# Mutations in an antibody Fv against RelE

The target is the bacterial mRNA interferase toxin RelE: MSYSLQFHALALKEWKKLDASIREQFKKKLAERLQQPRVPSSALSGMRDCYKIKLRSIGYRLVYKVNDDILFVTVISIGKRERLEAYRQALRRMPSEE

The starting Fv, with its heavy chain (HC) and light chain (LC) each numbered sequentially, is: VH: QVQLQESGPGLVKPSETLSLTCTVSGFSVSRSSWHWVRQAPGKGLEWLGVIYRSGSTNYNTPFTSRLTISVDTSKNQFSLKLSSVTAADTAVYYCARAEGTILDHWGQGTLVTVSS VL: EIVLTQSPDFQSVTPKEKVTITCRASQSVVISLHWYQQKPDQSPKLLIKHAKQLVSGIPSRFSGSGSGTDFTLTINSLEAEDAATYYCQQGIYVLATFGQGTKLEIK

Modelled complex:
Amino acid sequence: MSYSLQFHALALKEWKKLDASIREQFKKKLAERLQQPRVPSSALSGMRDCYKIKLRSIGYRLVYKVNDDILFVTVISIGKRERLEAYRQALRRMPSEE
Amino acid sequence: QVQLQESGPGLVKPSETLSLTCTVSGFSVSRSSWHWVRQAPGKGLEWLGVIYRSGSTNYNTPFTSRLTISVDTSKNQFSLKLSSVTAADTAVYYCARAEGTILDHWGQGTLVTVSS
Amino acid sequence: EIVLTQSPDFQSVTPKEKVTITCRASQSVVISLHWYQQKPDQSPKLLIKHAKQLVSGIPSRFSGSGSGTDFTLTINSLEAEDAATYYCQQGIYVLATFGQGTKLEIK
Repeated sequence: MSYSLQFHALALKEWKKLDASIREQFKKKLAERLQQPRVPSSALSGMRDCYKIKLRSIGYRLVYKVNDDILFVTVISIGKRERLEAYRQALRRMPSEE
Repeated sequence: QVQLQESGPGLVKPSETLSLTCTVSGFSVSRSSWHWVRQAPGKGLEWLGVIYRSGSTNYNTPFTSRLTISVDTSKNQFSLKLSSVTAADTAVYYCARAEGTILDHWGQGTLVTVSS
Repeated sequence: EIVLTQSPDFQSVTPKEKVTITCRASQSVVISLHWYQQKPDQSPKLLIKHAKQLVSGIPSRFSGSGSGTDFTLTINSLEAEDAATYYCQQGIYVLATFGQGTKLEIK
């Protein structure tokens, strides 16, 4: 089963600022995750239905949320590993806890 | 095998409401999202809207005031109502199942003509 | 609103040839671009999802490429049964849109 990919507006802005090589790496990993997006080792504690993709060699992280009801994966934030940037931005962008 | 079949009147008078039903077989209507797409004669595909498992809907901008999509789980159906129709609403109407916005199963389509 | 512009609108093609159809988005859709085939008097049929992912049961002569704003559908060795209209569709937001279509006819 495959999921549709969408972006939070601020995450799309962060995506557009990435170098092309970083975008290519994230595109490949997102395409893989869209087949089976709930990856337990990538789950974010304290953020329900949220997961991360890491680009370890260049220190970037991408946070996404999974909605199994409508089969969407939504990219919430993208940022550098330092100071948990992507994680902090994702928390600010999340709607009220359901 | 998932199958979708549109049904409803093929002729609708201007200013009246176009009403169509999509009957789903081989799959529970409550377990996916469902879309309506139309195609005017000789023209391209136009997405109309979606209903999700939660009952929430999203409609294409030109249709937000005229379009209603609903689900009847007891009959395993979903439906479309388009109010205040004109000749511009003449089209083949398709229902579809989706993975998000990926329309992986389509009905055969039904022509609706809006004519006095 | 995201506008998808396909090229060409129409192409007369010969069997066995390689055919390319392009789709340009007015703003980036990343990889959320899907391709459909509609044969005369038939419903559309999903061919490719997420720019490059061939759907199960679709012949391997079909392939997709691109990301961002520029996408291509390729038919590597055209067969007579591939005469159809082809549509791209974006899904990066909940409001889907289709390209205007590209009609292929056999010469």

All structures and outcomes described here are predictions from a structural model, plausible but not verified by experiment.

1. Relative to the running best, here the starting design, HC I102K makes the predicted interaction with RelE weaker. The isoleucine, in CDR-H3, lies at the margin of target Y3 and S4, and the lysine variant has no reliably modelled pose. A charge may be hard to accommodate at this edge of the interface.

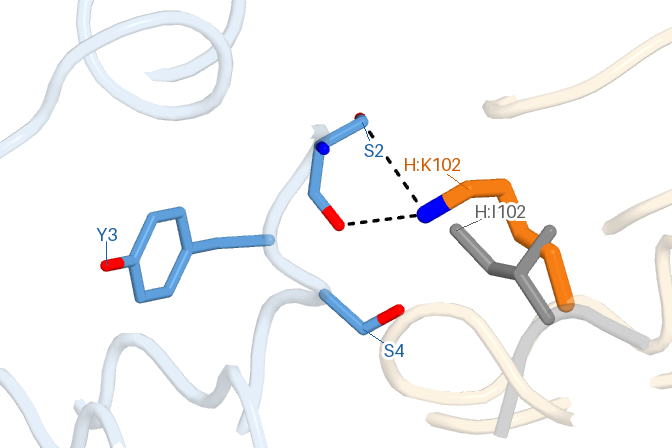
HC I102K beside target S2, Y3 and S4, with the old side chain in gray, the new one in orange and target residues in blue. Dashes in these pictures mark polar contacts in a single prediction; the text goes by what most predictions agree on, which may be fewer bonds.

2. The LC I92L variant is predicted to bind the target worse. In CDR-L3, I92 rests against Q6 on a target strand, whereas with leucine the model cannot place the Fv with confidence. The two side chains are isomers, so the position of the branch probably matters more than hydrophobicity alone.

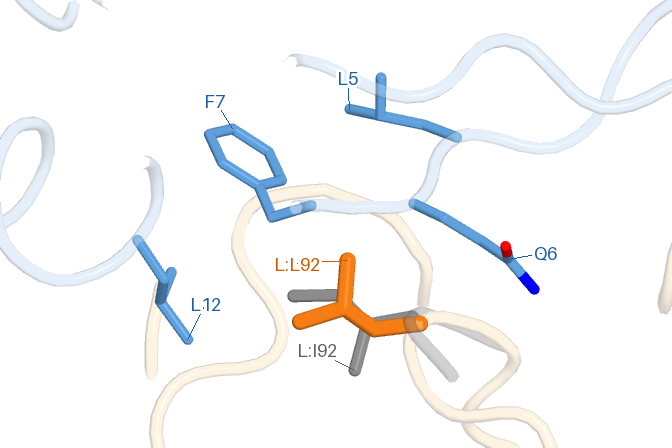
LC I92L with target L5, Q6, F7 and L12.

3. Per the model, binding after LC S32V moves downward relative to the running best. This CDR-L1 serine hydrogen-bonds to the backbone of target L5. Valine adds bulk and has no hydroxyl to make that bond, which may explain why its complex is poorly defined.

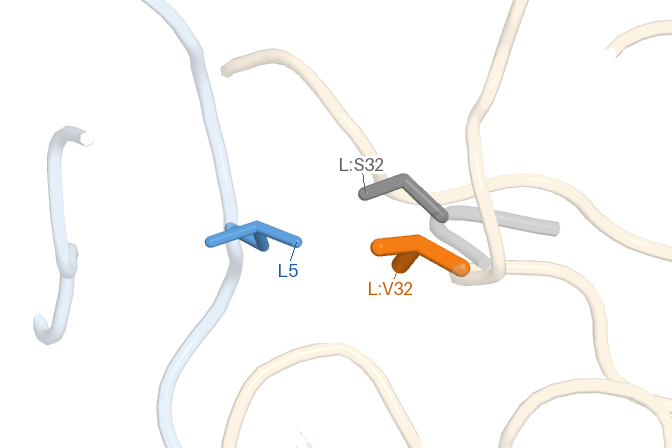
LC S32V with target L5.

4. Were the binder to take on HC A98V, the expected result would be a loss of binding. The alanine, in CDR-H3, only grazes target L71, and valine leaves the docking uncertain. With so little direct contact, a plausible cause is crowding within the binder's own loop.

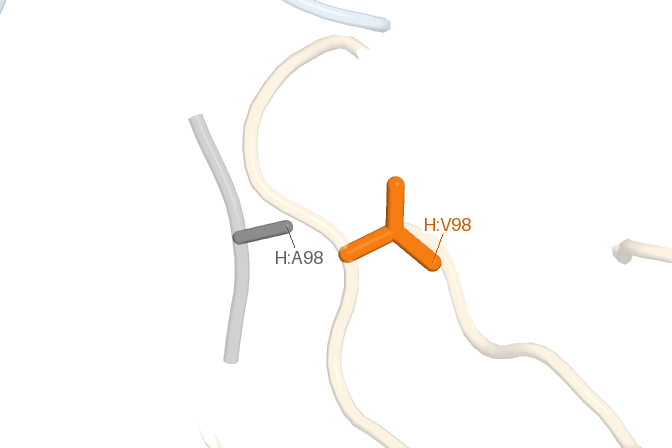
HC A98V, with no target residue near enough to be drawn.

5. Relative to the running best, HC I102P makes the modelled interaction weaker. The isoleucine's light contact with target Y3 and S4 gives way to an unresolved arrangement. Proline restricts the backbone and removes its amide hydrogen, but since lysine also fares worse, isoleucine itself may help support the shape of CDR-H3.

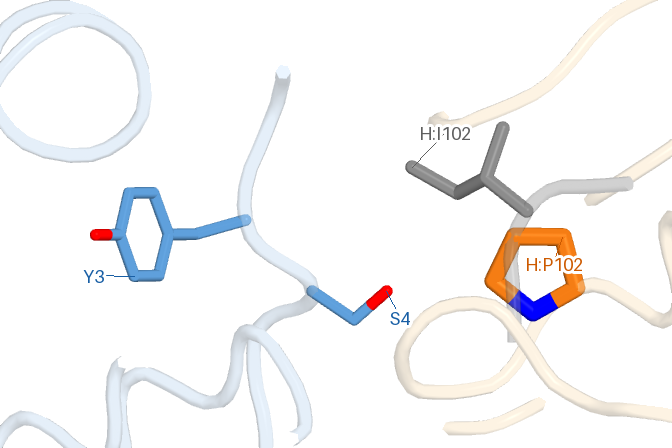
HC I102P with target Y3 and S4.

6. The LC I31L variant is expected to bind worse. I31, in CDR-L1, fits between L5 on the target strand and K27 and A31 on a target helix. No dependable pose emerges with leucine, suggesting that this groove, too, distinguishes between side chains of equal size and different shape.

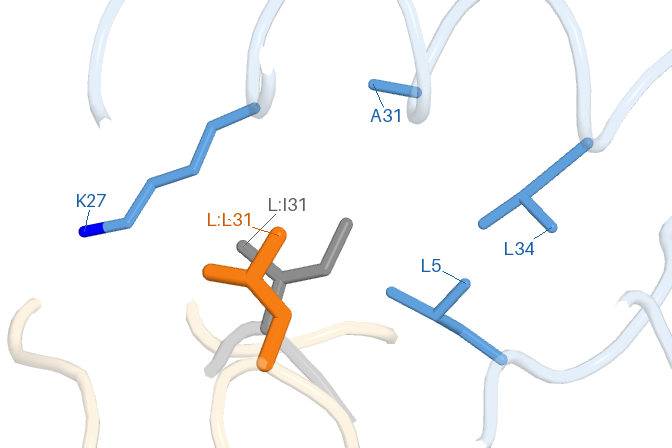
LC I31L with target L5, K27, A31 and L34.

7. Per the model, binding after HC E99M moves neither up nor down to any clear degree. At this CDR-H3 position, glutamate and methionine both lie against target M1, S2 and L71, and both hydrogen-bond to target S4 through their backbone. The negative charge therefore seems dispensable, although the running best keeps glutamate in this round.

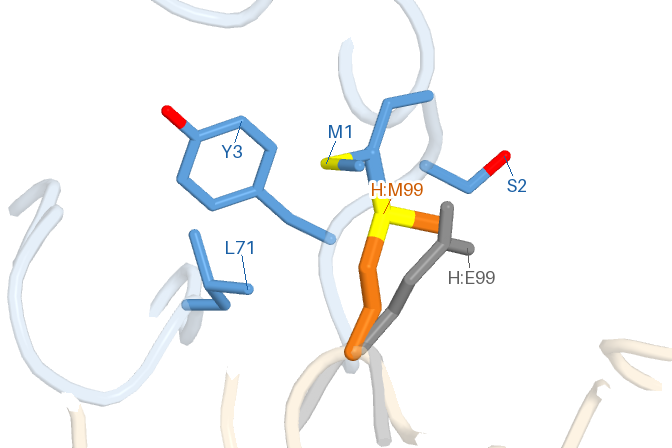
HC E99M with target M1, S2, Y3 and L71.

8. Were the binder to take on HC G100L, the predicted result would be a loss of binding. The glycine brings CDR-H3 just within reach of target S4, I70 and L71, and the leucine variant cannot be positioned reliably. There may be no room for a side chain, or the loop may need backbone angles that favor glycine.

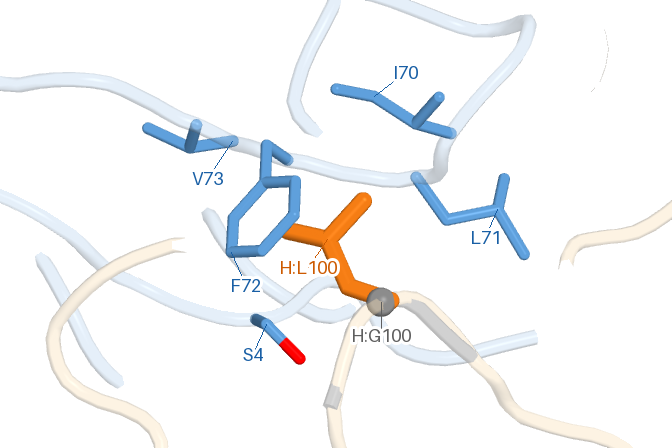
HC G100L, laid onto the earlier design's pose, with target S4, I70, L71, F72 and V73.

9. Relative to the running best, LC Q53F makes the computed interaction weaker. The CDR-L2 glutamine skims A31 and Q35 on the target helix, while phenylalanine leaves the binding mode in doubt. An amide can donate and accept hydrogen bonds, and probably suits this partly polar rim better than a large nonpolar ring.

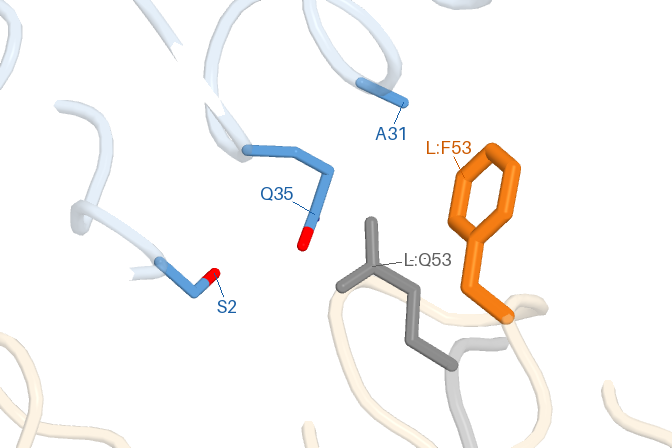
LC Q53F with target S2, A31 and Q35.

10. The HC A98G variant is predicted to bind far better, and it becomes the running best. Glycine, like alanine, hardly reaches target L71, and the new contacts arise elsewhere: HC F27 meets target M1, while HC E99 and LC K49 hydrogen-bond to target S2. The order of preference, glycine over alanine over valine, suggests that less bulk or more backbone freedom lets CDR-H3 and its neighbors settle around the target's N terminus.

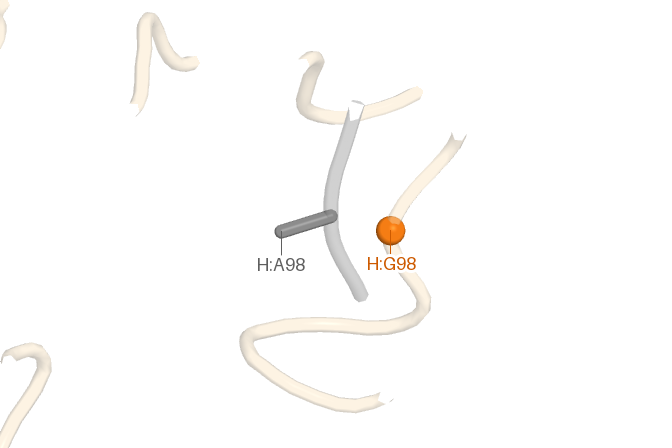
HC A98G, with no target residue within drawing range.

11. Per the model, binding after LC V30I stays about level with the running best. Either CDR-L1 side chain lies against the aromatic rings of target F7 and W15. Neighboring LC I31 picks up contact with target A31, as in the starting design, but there is no clear net benefit and valine stays.

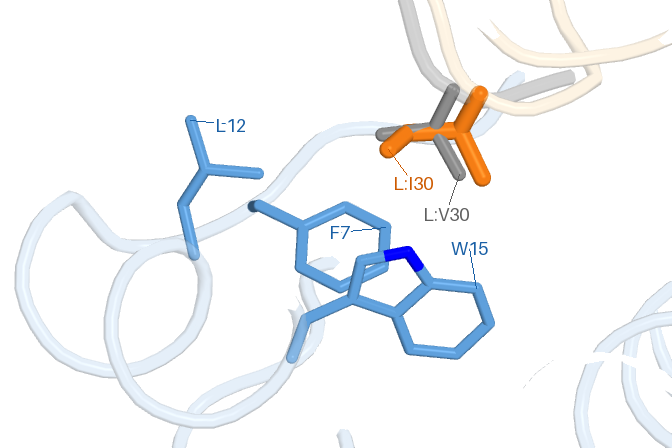
LC V30I with target F7, L12 and W15.

12. Were the binder to take on HC E99S, the expected result would be an improvement in binding, so this mutation joins HC A98G in the running best. Glutamate lies against target M1 and S2 and hydrogen-bonds to S2. Serine gives up that packing, bonds to the S2 backbone and keeps its own backbone bond to target S4. Meanwhile HC S32 and R97 close in on target M1, and HC T101 gains a hydrogen bond to target S4. Since the long methionine was neutral, albeit before HC A98G, a short polar side chain may help by letting its neighbors approach.

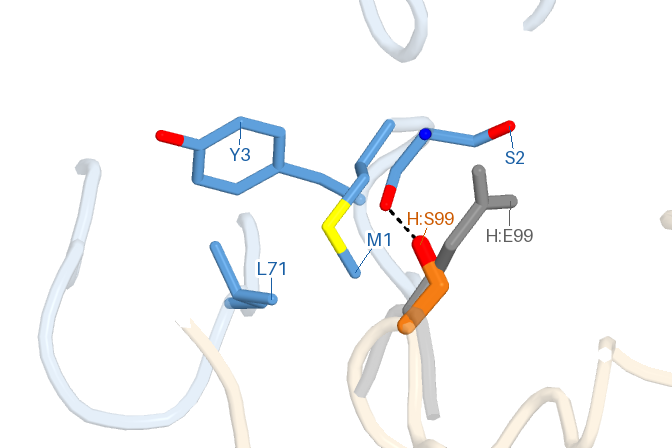
HC E99S with target M1, S2, Y3 and L71.

13. Relative to the running best, LC Y93T makes the predicted interaction stronger, and the mutation is carried forward. The CDR-L3 tyrosine brushes target Q6, F7, L12 and F72, while threonine brushes only Q6 and F72. These contacts do not explain the gain, though a smaller, β-branched residue might steady the loop between LC I92 and V94.

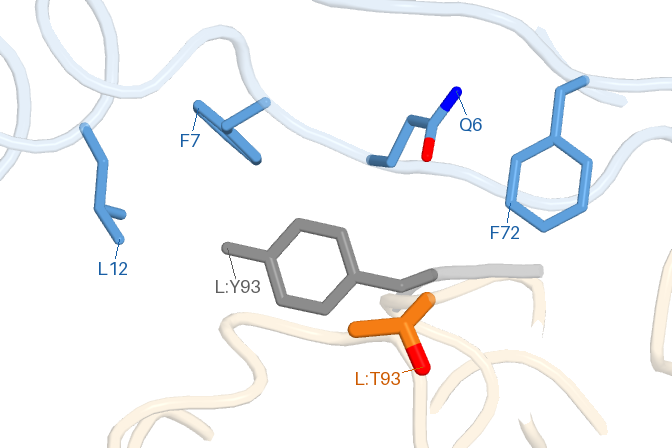
LC Y93T with target Q6, F7, L12 and F72.

14. The LC K49H variant is predicted to bind about equally well. The framework lysine leans against target S2, whereas histidine makes only glancing contact with target S2 and Q35, and LC H50 loses its hydrogen bond to the backbone of target Y3. The contacts do not show why these losses cost so little. Lysine is retained.

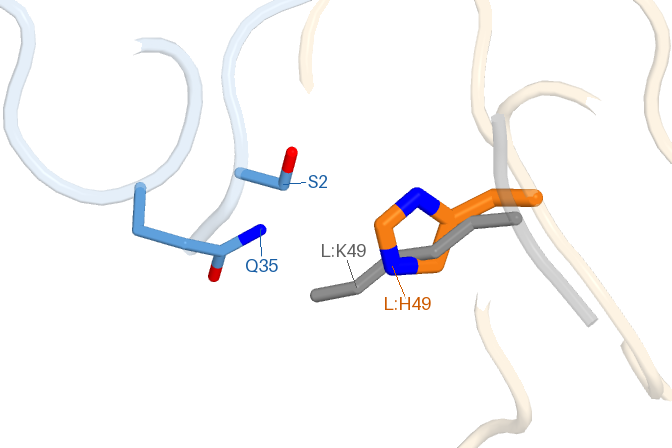
LC K49H with target S2 and Q35.

15. Per the model, binding after LC G91F moves sharply downward relative to the running best. The CDR-L3 glycine lightly touches target S4, L5 and F72. With phenylalanine the Fv shifts on the target, and the new residue's backbone hydrogen-bonds to target Q6. HC R53 gains packing and a salt bridge with target D69, and HC G100 bonds to target I70, backbone to backbone. However, HC Y52 loses its packing against I70, and the backbones of HC R53 and S54 lose their bonds to D69. The ring probably forces a poorer overall fit for which the new contacts cannot compensate, and glycine stays.

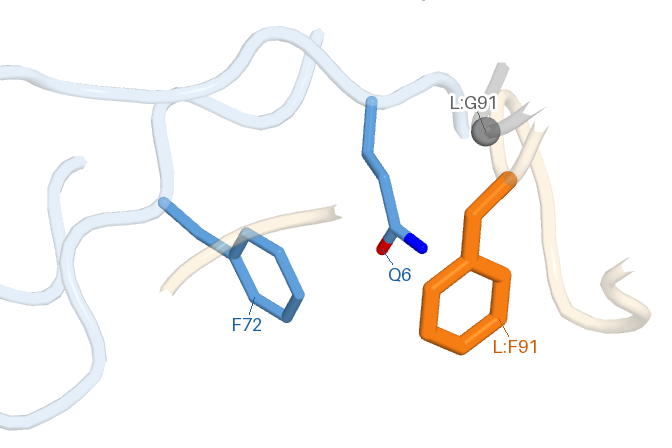
LC G91F, with the earlier binder laid onto the variant's pose, beside target Q6 and F72.

The overall best design carries HC A98G, HC E99S and LC Y93T. Its interface is modelled with confidence, and it is predicted to bind far better than the start.

Its sequence is: VH: QVQLQESGPGLVKPSETLSLTCTVSGFSVSRSSWHWVRQAPGKGLEWLGVIYRSGSTNYNTPFTSRLTISVDTSKNQFSLKLSSVTAADTAVYYCARGSGTILDHWGQGTLVTVSS VL: EIVLTQSPDFQSVTPKEKVTITCRASQSVVISLHWYQQKPDQSPKLLIKHAKQLVSGIPSRFSGSGSGTDFTLTINSLEAEDAATYYCQQGITVLATFGQGTKLEIK

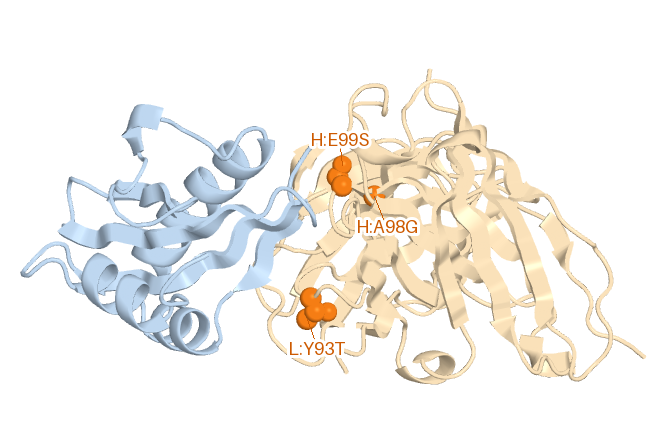
The whole final complex, with RelE in pale blue, the Fv in pale orange and side chains that differ from the start as orange spheres.

The predictions favor a binder that follows RelE's N-terminal segment with hydrogen bonds. The backbones of HC S99 and T101 bond to target S4, while the polar side chains of LC S32 and H50 bond to the target backbone at L5 and Y3, respectively. HC S32 and R97 lie against target M1. At the edges, HC R53 and S54 hydrogen-bond to the target loop at D68 and D69, LC Q53 to target A31 and Q35, and LC S67 to target K27.

Among these bonds, the predictions favor closely fitted nonpolar surfaces. Isoleucine is preferred to leucine at LC 31, against target L5, K27 and A31, and at LC 92, against target Q6. Valine or isoleucine serves at LC 30, beside target F7 and W15. HC Y52 covers target I70, and HC T101 and LC V94 share target F72.

Within the CDR3 loops, small residues are often favored: glycine at HC 98, HC 100 and LC 91, serine at HC 99 and threonine at LC 93. The predictions argue against adding bulk at those glycines, replacing LC S32 or Q53 with a hydrophobic residue, or exchanging HC I102 for lysine or proline.